Side-chain substitutions in a minibinder against a plasmid pRiA4b ORF-3 family protein

The starting design is a 74-residue minibinder that lays its first helix across several loops of its target, a plasmid pRiA4b ORF-3 family protein from Desulfobacterales. All structures here, and all judgments of whether binding rises, falls or holds, are computed rather than measured.

Target sequence: MNNGKNRKDVIWTLRVKLPLYESDCIRIFEIPSNANFLDLHEAIQRAVNFDNDHLFEFYIGRRPGHRAYPVGQEPEWETFNPDNVYKKIRISDVWPVPKGMKVFYLFDFGDNWTFHITKTRHKDKPVQPGVSYPRVIDAKGEAPEQYPDWDDDWEDE

Starting design: VSKEEILRQARKLLRKIANDAASDARRLKREKPAKKLSPPMLRDVDGVMVPLEELLVAYAARVEAHIAYVEANQ

Modelled complex:
């Protein structure tokens, strides 16, 4: 039966961009196509050195805030924890997205850190023995501080 | 899944909800020179901005419903 055109053991390349005022923070990931969105969330947190201490969501849309389609559905009885939803949704379940759309990752519903995620044109790669995935294979721009000292000016008097 | 594990997960999520609310409050102070502060607000699961207190009440109800479901199905 030749139904598996998207094999579970292939490595995809994803481009994750956090737009910033002066320059973007870009990380290129290699990730198994059968990895889930919780894996992706945790990998992004590590790549930008954030504390994984806030709520998050993934959605499909044309621009930040445009929630055309959710990534995953929350069963009413099974979970009150987004982690349980996203660990059931594979990367291969979501791409390709509709034309003109991309995946957005919102972390921290107060500060609204919004990452833009696209699948690159890189060919699918075989899983390499001895390599841990997901992994960052290229990086551009510095990651921002998650908690900069903006408010200290009020305390300095 | 035990009641203890459900409660442990609930505490983790309450912390994240509180952290999001704190981030929202700090951002509003930076971005808005007007001095009337509104109650802390967060997005619910549908993306609608709601007061933090209402979100916490809804979350507590969901935790209680989940515990009741687990107890009824063992």
């Amino acid at each position: 039966m030749n139904n598996g055109k998207n094999r579970k053991d292939v490595i995809w390349t994803l481009r994750v961009k956090l737009p910033l005022y002066e320059s973007d923070c870009i990380r290129i990931f290699e990730i198994p196509s059968n990895a889930n969105f919780l894996d992706l969330h945790e990998a992004i947190q590590r790549a930008v050195n954030f504390d994984n201490d806030h709520l998050f969501e993934f959605y499909i849309g044309r621009r930040p805030g445009h929630r055309a389609y959710p990534v995953g559905q929350e069963p009413e009885w099974e979970t009150f924890n987004p982690d349980n939803v996203y660990k059931k949704i594979r990367i291969s379940d979501v791409w390709p997205v509709p034309k003109g759309m991309k995946v957005f990752y919102l972390f921290d519903f107060g500060d609204n850190w919004t990452f833009h995620i696209t699948k690159t044109r890189h060919k699918d790669k075989p899983v390499q023995p001895g390599v841990s995935y997901p992994r960052v294979i290229d990086a551009k721009g510095e990651a921002p501080e998650q908690y900069p000292d903006w408010d200290d000016d009020w305390e300095d008097e | 899944v035990s009641k203890e594990e459900i409660l442990r997960q609930a505490r983790k999520l309450l912390r994240k909800i509180a952290n999001d609310a704190a981030s929202d409050a700090r951002r509003l102070k930076r971005e808005k020179p007007a001095k009337k502060l509104s109650p802390p607000m967060l997005r619910d699961v549908d993306g609608v901005m709601v007061p933090l207190e209402e979100l916490l009440v809804a979350y507590a109800a969901r935790v209680e419903a989940h515990i009741a479901y687990v107890e009824a199905n063992q």

At one end of that helix, binder I6, Q9, A10 and L13 gather around target F80, joined by Y59, R62 and V63 from the second helix. In the middle, binder K16, I17, N19 and D20 meet the target loop from D53 to L55, while binder D20, S23, D24 and R27 meet the loop from D108 to D111. Farther along, binder K29 lies against target W154, and binder R30 reaches target D111 and W150.

1. Relative to the starting design, N19R+H66F is predicted to bind far worse. Binder N19 originally hydrogen-bonds to the backbone of target D53 and rests on target H54, while binder H66, in the second helix, only grazes target W77. Both replacements are larger, but the design cannot be placed reliably on the target, and their effects cannot be separated.

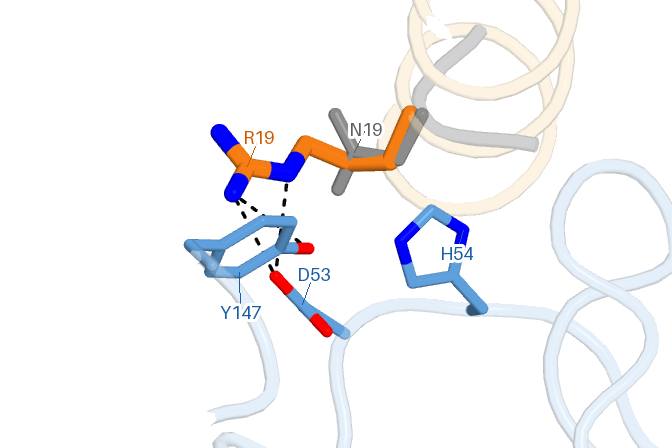
N19R beside target D53, H54 and Y147, with the old side chain gray, the new one orange and target residues blue. These views use one predicted model apiece and draw its polar contacts as dashes; the text counts only contacts that most of the models share.

2. Predicted affinity following K16D+Y59H falls sharply from that of the starting design. Binder K16 lies along target D53, H54 and L55, and binder Y59 touches target F80. No dependable pose emerges after the change. Aspartate at 16 may be repelled by target D53, although the histidine could also contribute.

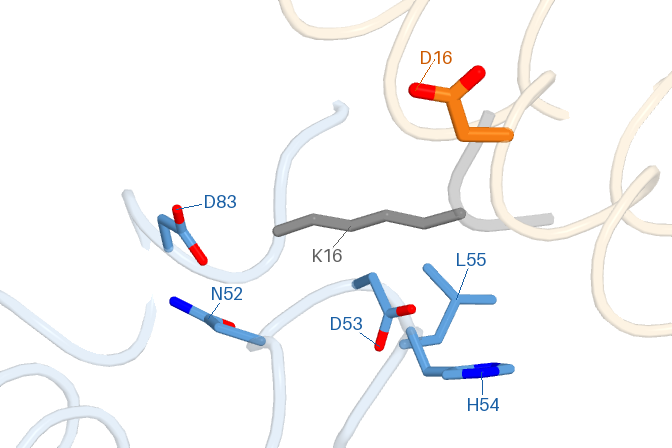
K16D laid onto the earlier pose, near target D53, H54, L55 and D83.

3. With L13R present, the binder's hold on the target is expected to loosen greatly. Binder L13 fits against target F80, N81 and P82, and the arginine design has no clear bound arrangement. A long, charged side chain probably suits the aromatic ring and proline less well than a compact, nonpolar leucine does.

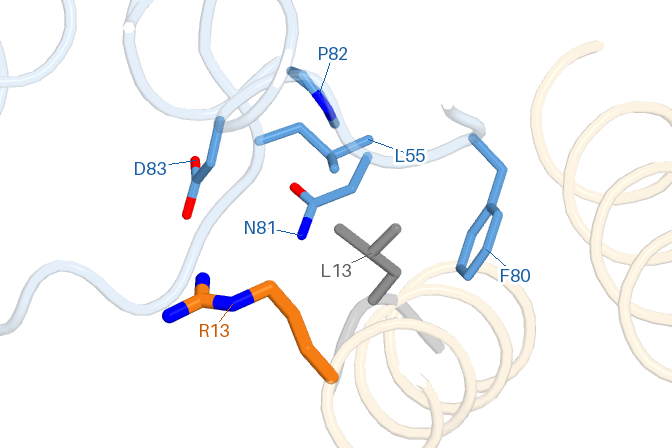
L13R overlaid on the earlier pose, with target F80, N81 and P82.

4. The D24E design has much lower predicted affinity than the start. Binder D24 sits against target G110, where the lack of a side chain allows a close approach to the backbone. Glutamate keeps the charge and adds one methylene, so the extra length may be hard to accommodate, though the new pose is too uncertain to confirm this.

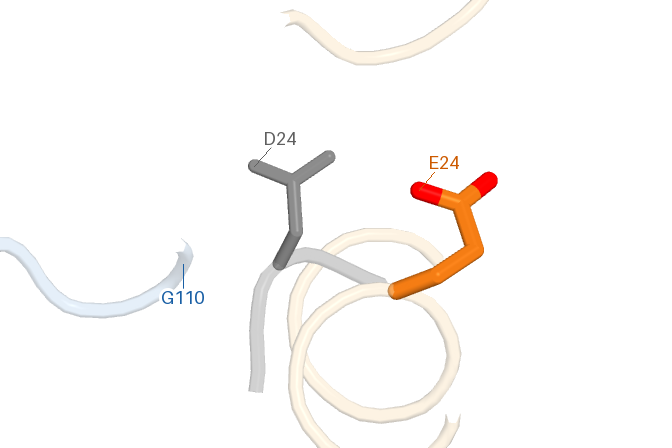
D24E superimposed on the earlier pose, next to target G110.

5. Compared with the start, R43K+H66F is predicted to bind far more weakly. Binder R43, on the first strand, lies near the like-charged target R67, and lysine retains that positive charge. Binder H66 has only its faint contact with target W77. The design finds no convincing placement. It shares H66F with design 1, but neither isolates that substitution.

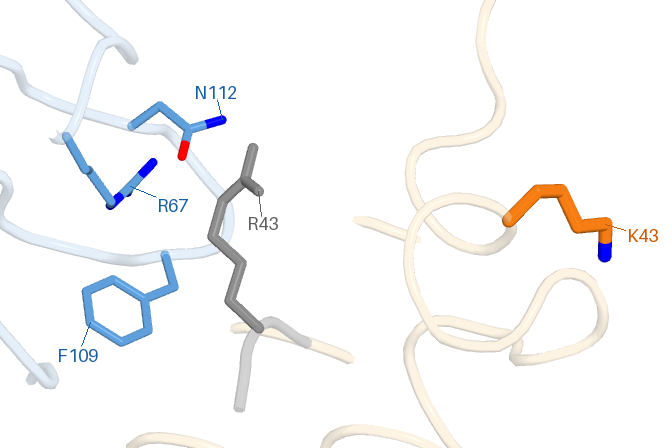
R43K laid onto the earlier pose, near target R67, F109 and N112.

6. Computed affinity after R30P drops steeply, with the start as reference. Binder R30 forms a salt bridge with target D111 and leans on target W150. Proline has neither the charge nor the reach for this, and it also disrupts helical hydrogen bonding. Any of these losses could explain why no reliable complex is obtained.

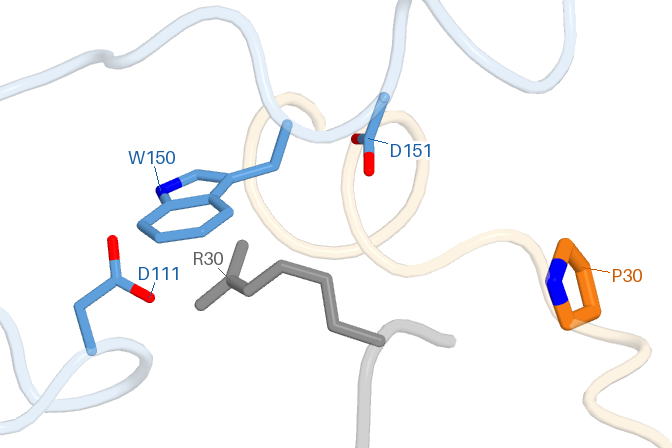
R30P overlaid on the earlier pose, with target D111, W150 and D151.

7. With Y59N in place, the binder's grip is predicted to tighten. Binder Y59 touches target F80, whereas the smaller asparagine makes no lasting target contact. Elsewhere, binder L52 gains a contact with target F109, while binder K16 leaves target L55 and binder D24 leaves target G110. Removing the bulky ring may let the second helix settle more favorably. Y59N is carried forward as the best design so far.

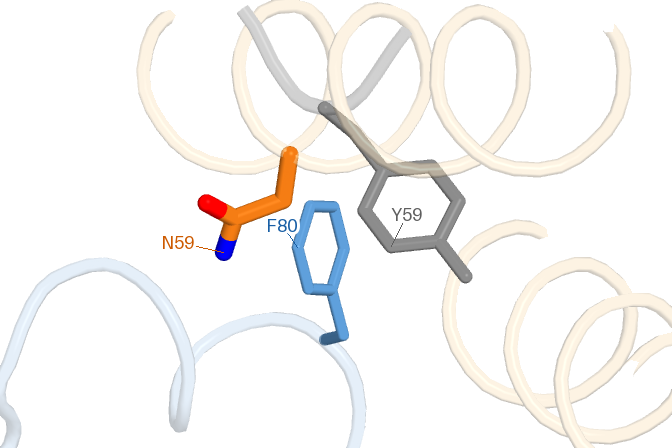
Y59N beside target F80.

8. The design adding R26Q has far lower predicted affinity than the best design so far. Binder R26, in the first helix, only brushes target Y147, yet its replacement leaves the pose unresolved. That contact does not explain so large an effect. One possibility is that the positive charge complements this acidic region of the target from a distance.

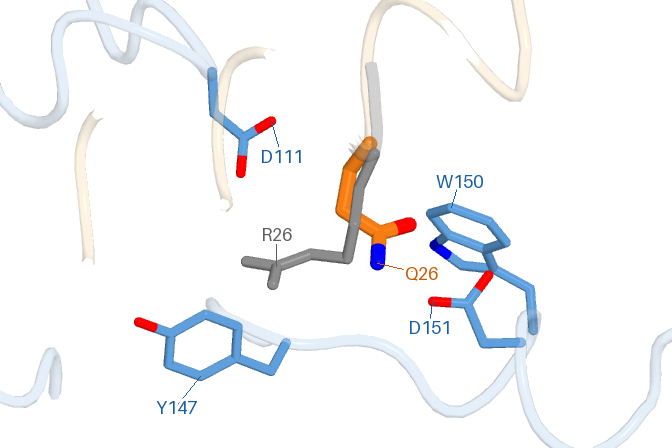
R26Q superimposed on the earlier pose, among target D111, Y147, W150 and D151.

9. Relative to the best design so far, H66F is predicted to bind much worse. In the Y59N background, binder H66 rests against target F80. Phenylalanine might seem a natural partner for that ring, but no trustworthy pose results. Here the substitution is harmful by itself, for reasons the contacts do not reveal.

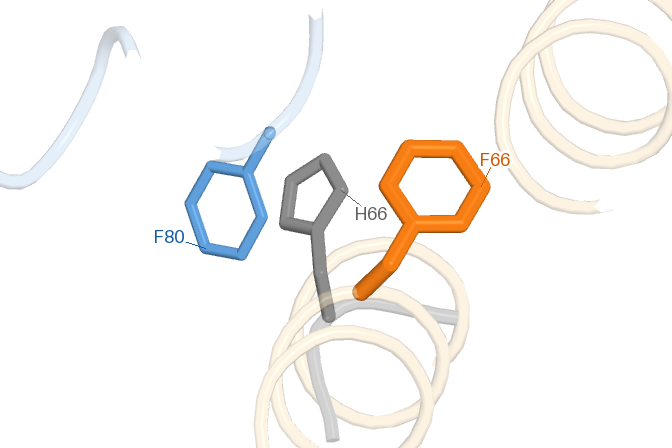
H66F laid onto the earlier pose, next to target F80.

10. Modelled affinity following K29F+R30H decreases greatly against the best design so far. Binder K29 has no stable target contact in this background, while binder R30 still pairs with target D111 and lies on target W150. Shorter and mostly uncharged, histidine is unlikely to keep the salt bridge. With two substitutions and an uncertain pose, however, the cause remains open.

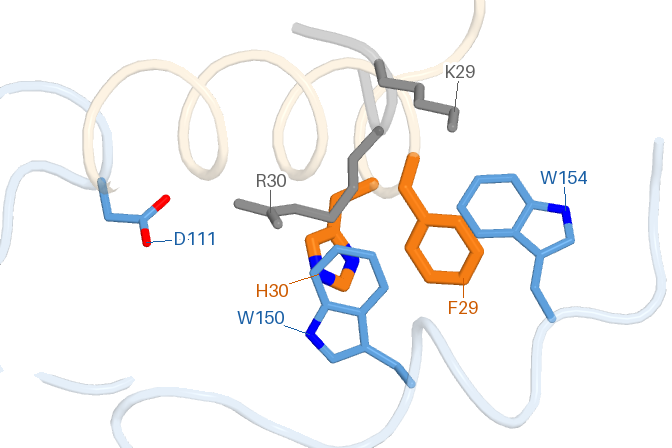
K29F+R30H overlaid on the earlier pose, with target D111, W150 and W154.

11. With P40S present, the binder's hold is expected to stay about the same. Binder P40 sits in a loop with no persistent target contact, and serine only skims target F109 and N112. Such a marginal position seems able to accept either residue. The substitution is not kept.

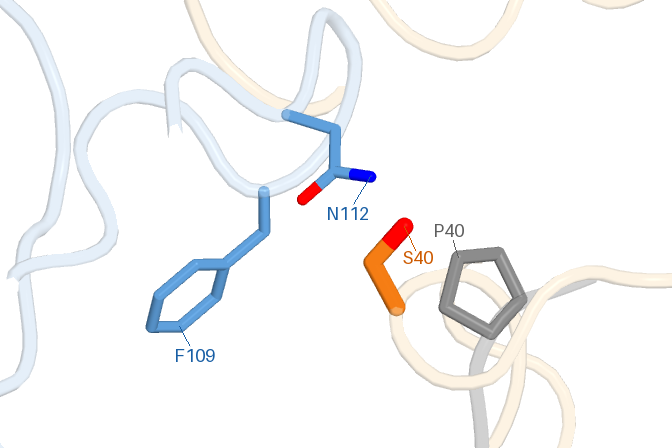
P40S near target F109 and N112.

12. The K16F+K29L design shows a large fall in predicted affinity from the best design so far. Binder K16 contacts target D53 and H54, whereas binder K29 has no regular partner, and the new design cannot be positioned with confidence. Trading two positive charges for hydrophobic groups may reduce attraction to the acidic surface, but neither substitution is tested alone.

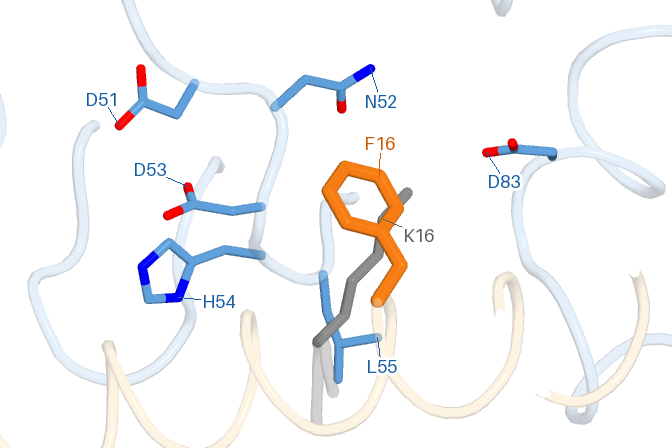
K16F superimposed on the earlier pose, near target D53, H54, L55 and D83.

13. Against the best design so far, V45E is predicted to bind about equally well. Binder V45, on the first strand, makes no sustained target contact, and glutamate just reaches target P75 and E76. The added charge is probably too peripheral to matter much, even near another acid. Valine stays.

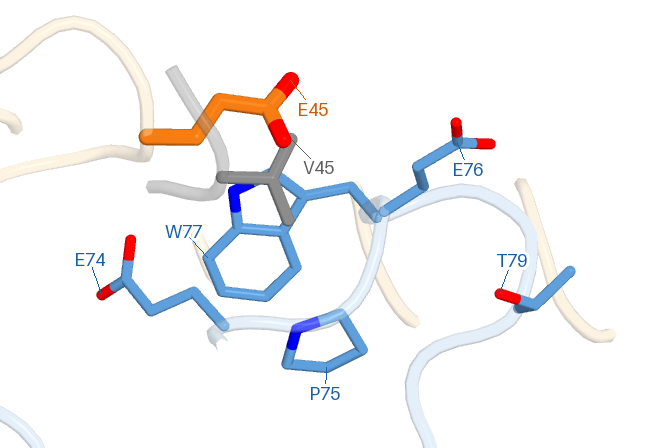
V45E beside target E74, P75, E76 and W77.

14. Predicted affinity after D20Y+V45L falls far below that of the best design so far. Binder D20 hydrogen-bonds to target H54 and to the backbones of target L55 and F109, linking two loops. Tyrosine loses these bonds and simply lies against target F109 and G110, and the binder shifts. Binder L45 meets target E76 and W77, and binder K16 gains a salt bridge to target D83, while binder I17 leaves target L55. The lost hydrogen bonds probably outweigh the new contacts, although V45L may share responsibility.

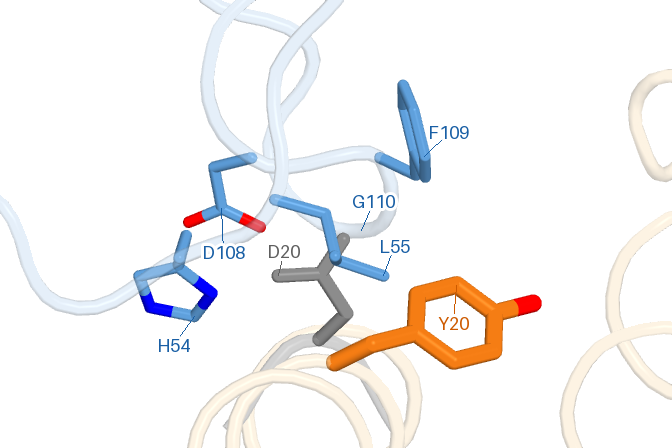
D20Y among target H54, L55, D108, F109 and G110.

15. With R62K in place, the binder's grip is expected to weaken severely. In the best design so far, binder R62 hydrogen-bonds to target T79 from the second helix. Lysine preserves the charge but gives no well-defined complex, suggesting that arginine's reach or its flat, hydrogen-bonding guanidinium group matters here.

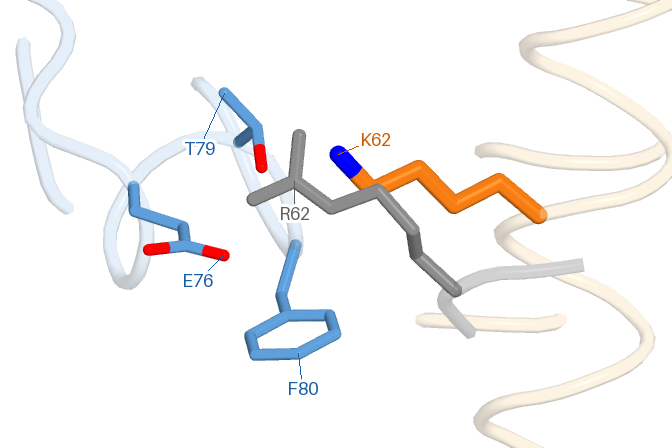
R62K laid onto the earlier pose, with target E76, T79 and F80.

16. The S23H design has much lower computed affinity than the best design so far. Binder S23 hydrogen-bonds to target D108 and tucks against target G110 and D111. The new pose is unreliable, but an imidazole ring plausibly crowds a space that suits a small hydroxyl group.

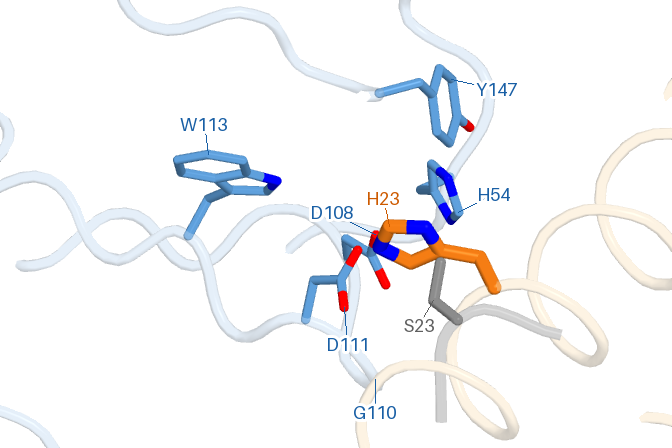
S23H overlaid on the earlier pose, near target H54, D108, G110 and D111.

17. Relative to the best design so far, P33K+R43W is predicted to bind better. Binder P33, late in the first helix, has no steady partner, whereas lysine lies against target W154. Binder R43 only grazes target R67, whereas tryptophan rests on both target R67 and F109. The binder's own L55 also comes to touch target F109. The indole may replace charge repulsion with useful packing, and losing proline may help the helix, but the credit cannot be divided. Both substitutions join Y59N in the best design so far.

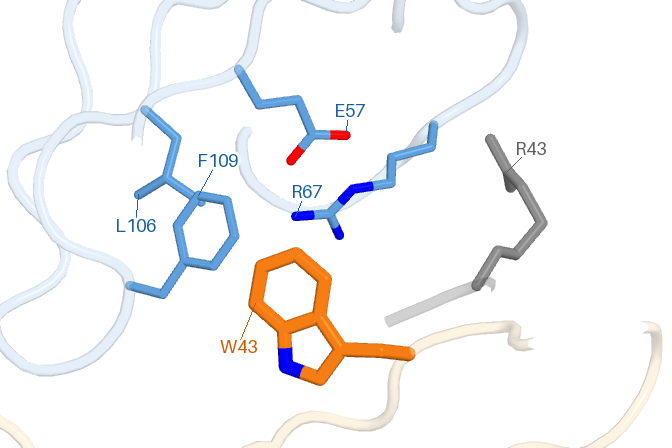
R43W with target E57, R67, L106 and F109.

18. Predicted affinity following H66Q is roughly maintained. Binder H66 has no consistent target contact in the best design so far, and glutamine comes to rest against target T79. This exchange between polar residues apparently adds little, and it is not carried forward.

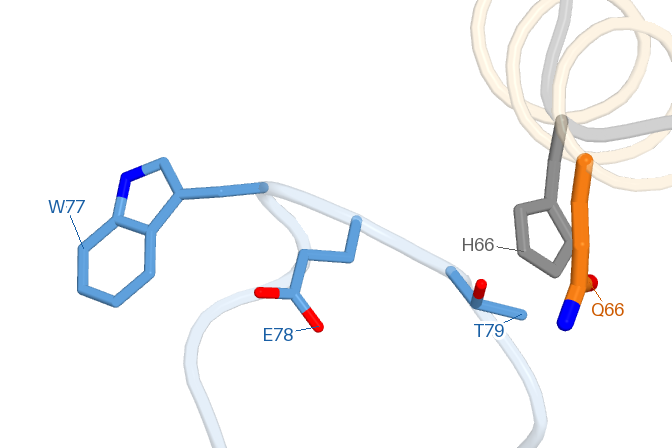
H66Q beside target W77, E78 and T79.

19. With N19R+H66F added to the best design so far, the binder's hold is expected to loosen. Unlike in design 1, the pair gives an interpretable pose. Binder R19 keeps the hydrogen bond to the backbone of target D53, binder F66 meets target F80, and binder Q9 gains a hydrogen bond to target N81. However, binder D20 loses its backbone hydrogen bond to target H54, and binder S23 parts from target G110. Disturbing these central contacts may cost more than the additions supply, so the pair is left out.

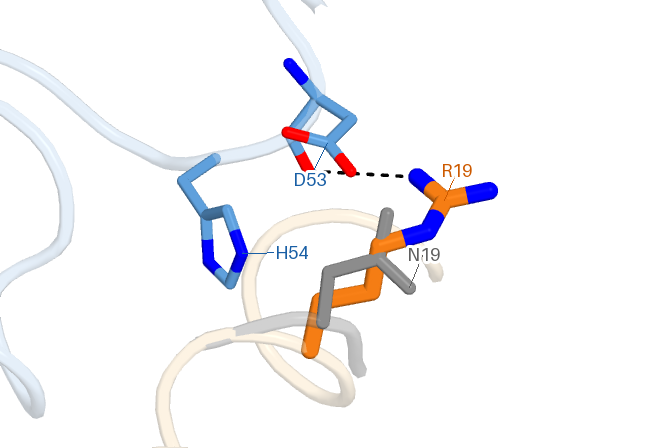
N19R next to target D53 and H54.

The best design overall is design 17, which carries P33K+R43W+Y59N. It is predicted to bind far better than the start, and its interface is modelled with confidence.

Final design: VSKEEILRQARKLLRKIANDAASDARRLKREKKAKKLSPPMLWDVDGVMVPLEELLVANAARVEAHIAYVEANQ

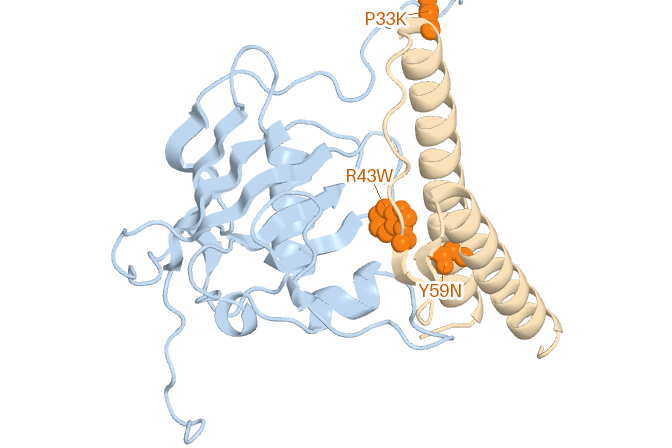
The whole final complex, with the target pale blue, the binder pale orange and the side chains that differ from the start as orange spheres.

For this target, the predictions favor a helix with short polar side chains at its center. Binder D20 bonds to target H54 and the backbones of target L55 and F109, binder N19 to the backbone of target D53, and binder S23 to target D108. Positive residues flank them, with binder K16 beside target D53, binder R27 bonding to the backbone of target G110, and binder R30 pairing with target D111. Arginine is also preferred to glutamine at binder position 26 and to lysine at 62.

Around this center, the models favor nonpolar surface against the target's aromatic rings. Binder L13, V63 and the long side chain of R62 meet target F80, binder W43, L52 and L55 surround target F109, and binder K29 and K33 lie along target W154, though W43 and K33 are supported only as a pair. Binder position 59 does better with asparagine than with tyrosine. The predictions argue against extra bulk at binder positions 23 and 24 and probably 20, arginine at 13, proline at 30 and phenylalanine at 66, and against gaining peripheral contacts at the expense of the central hydrogen bonds.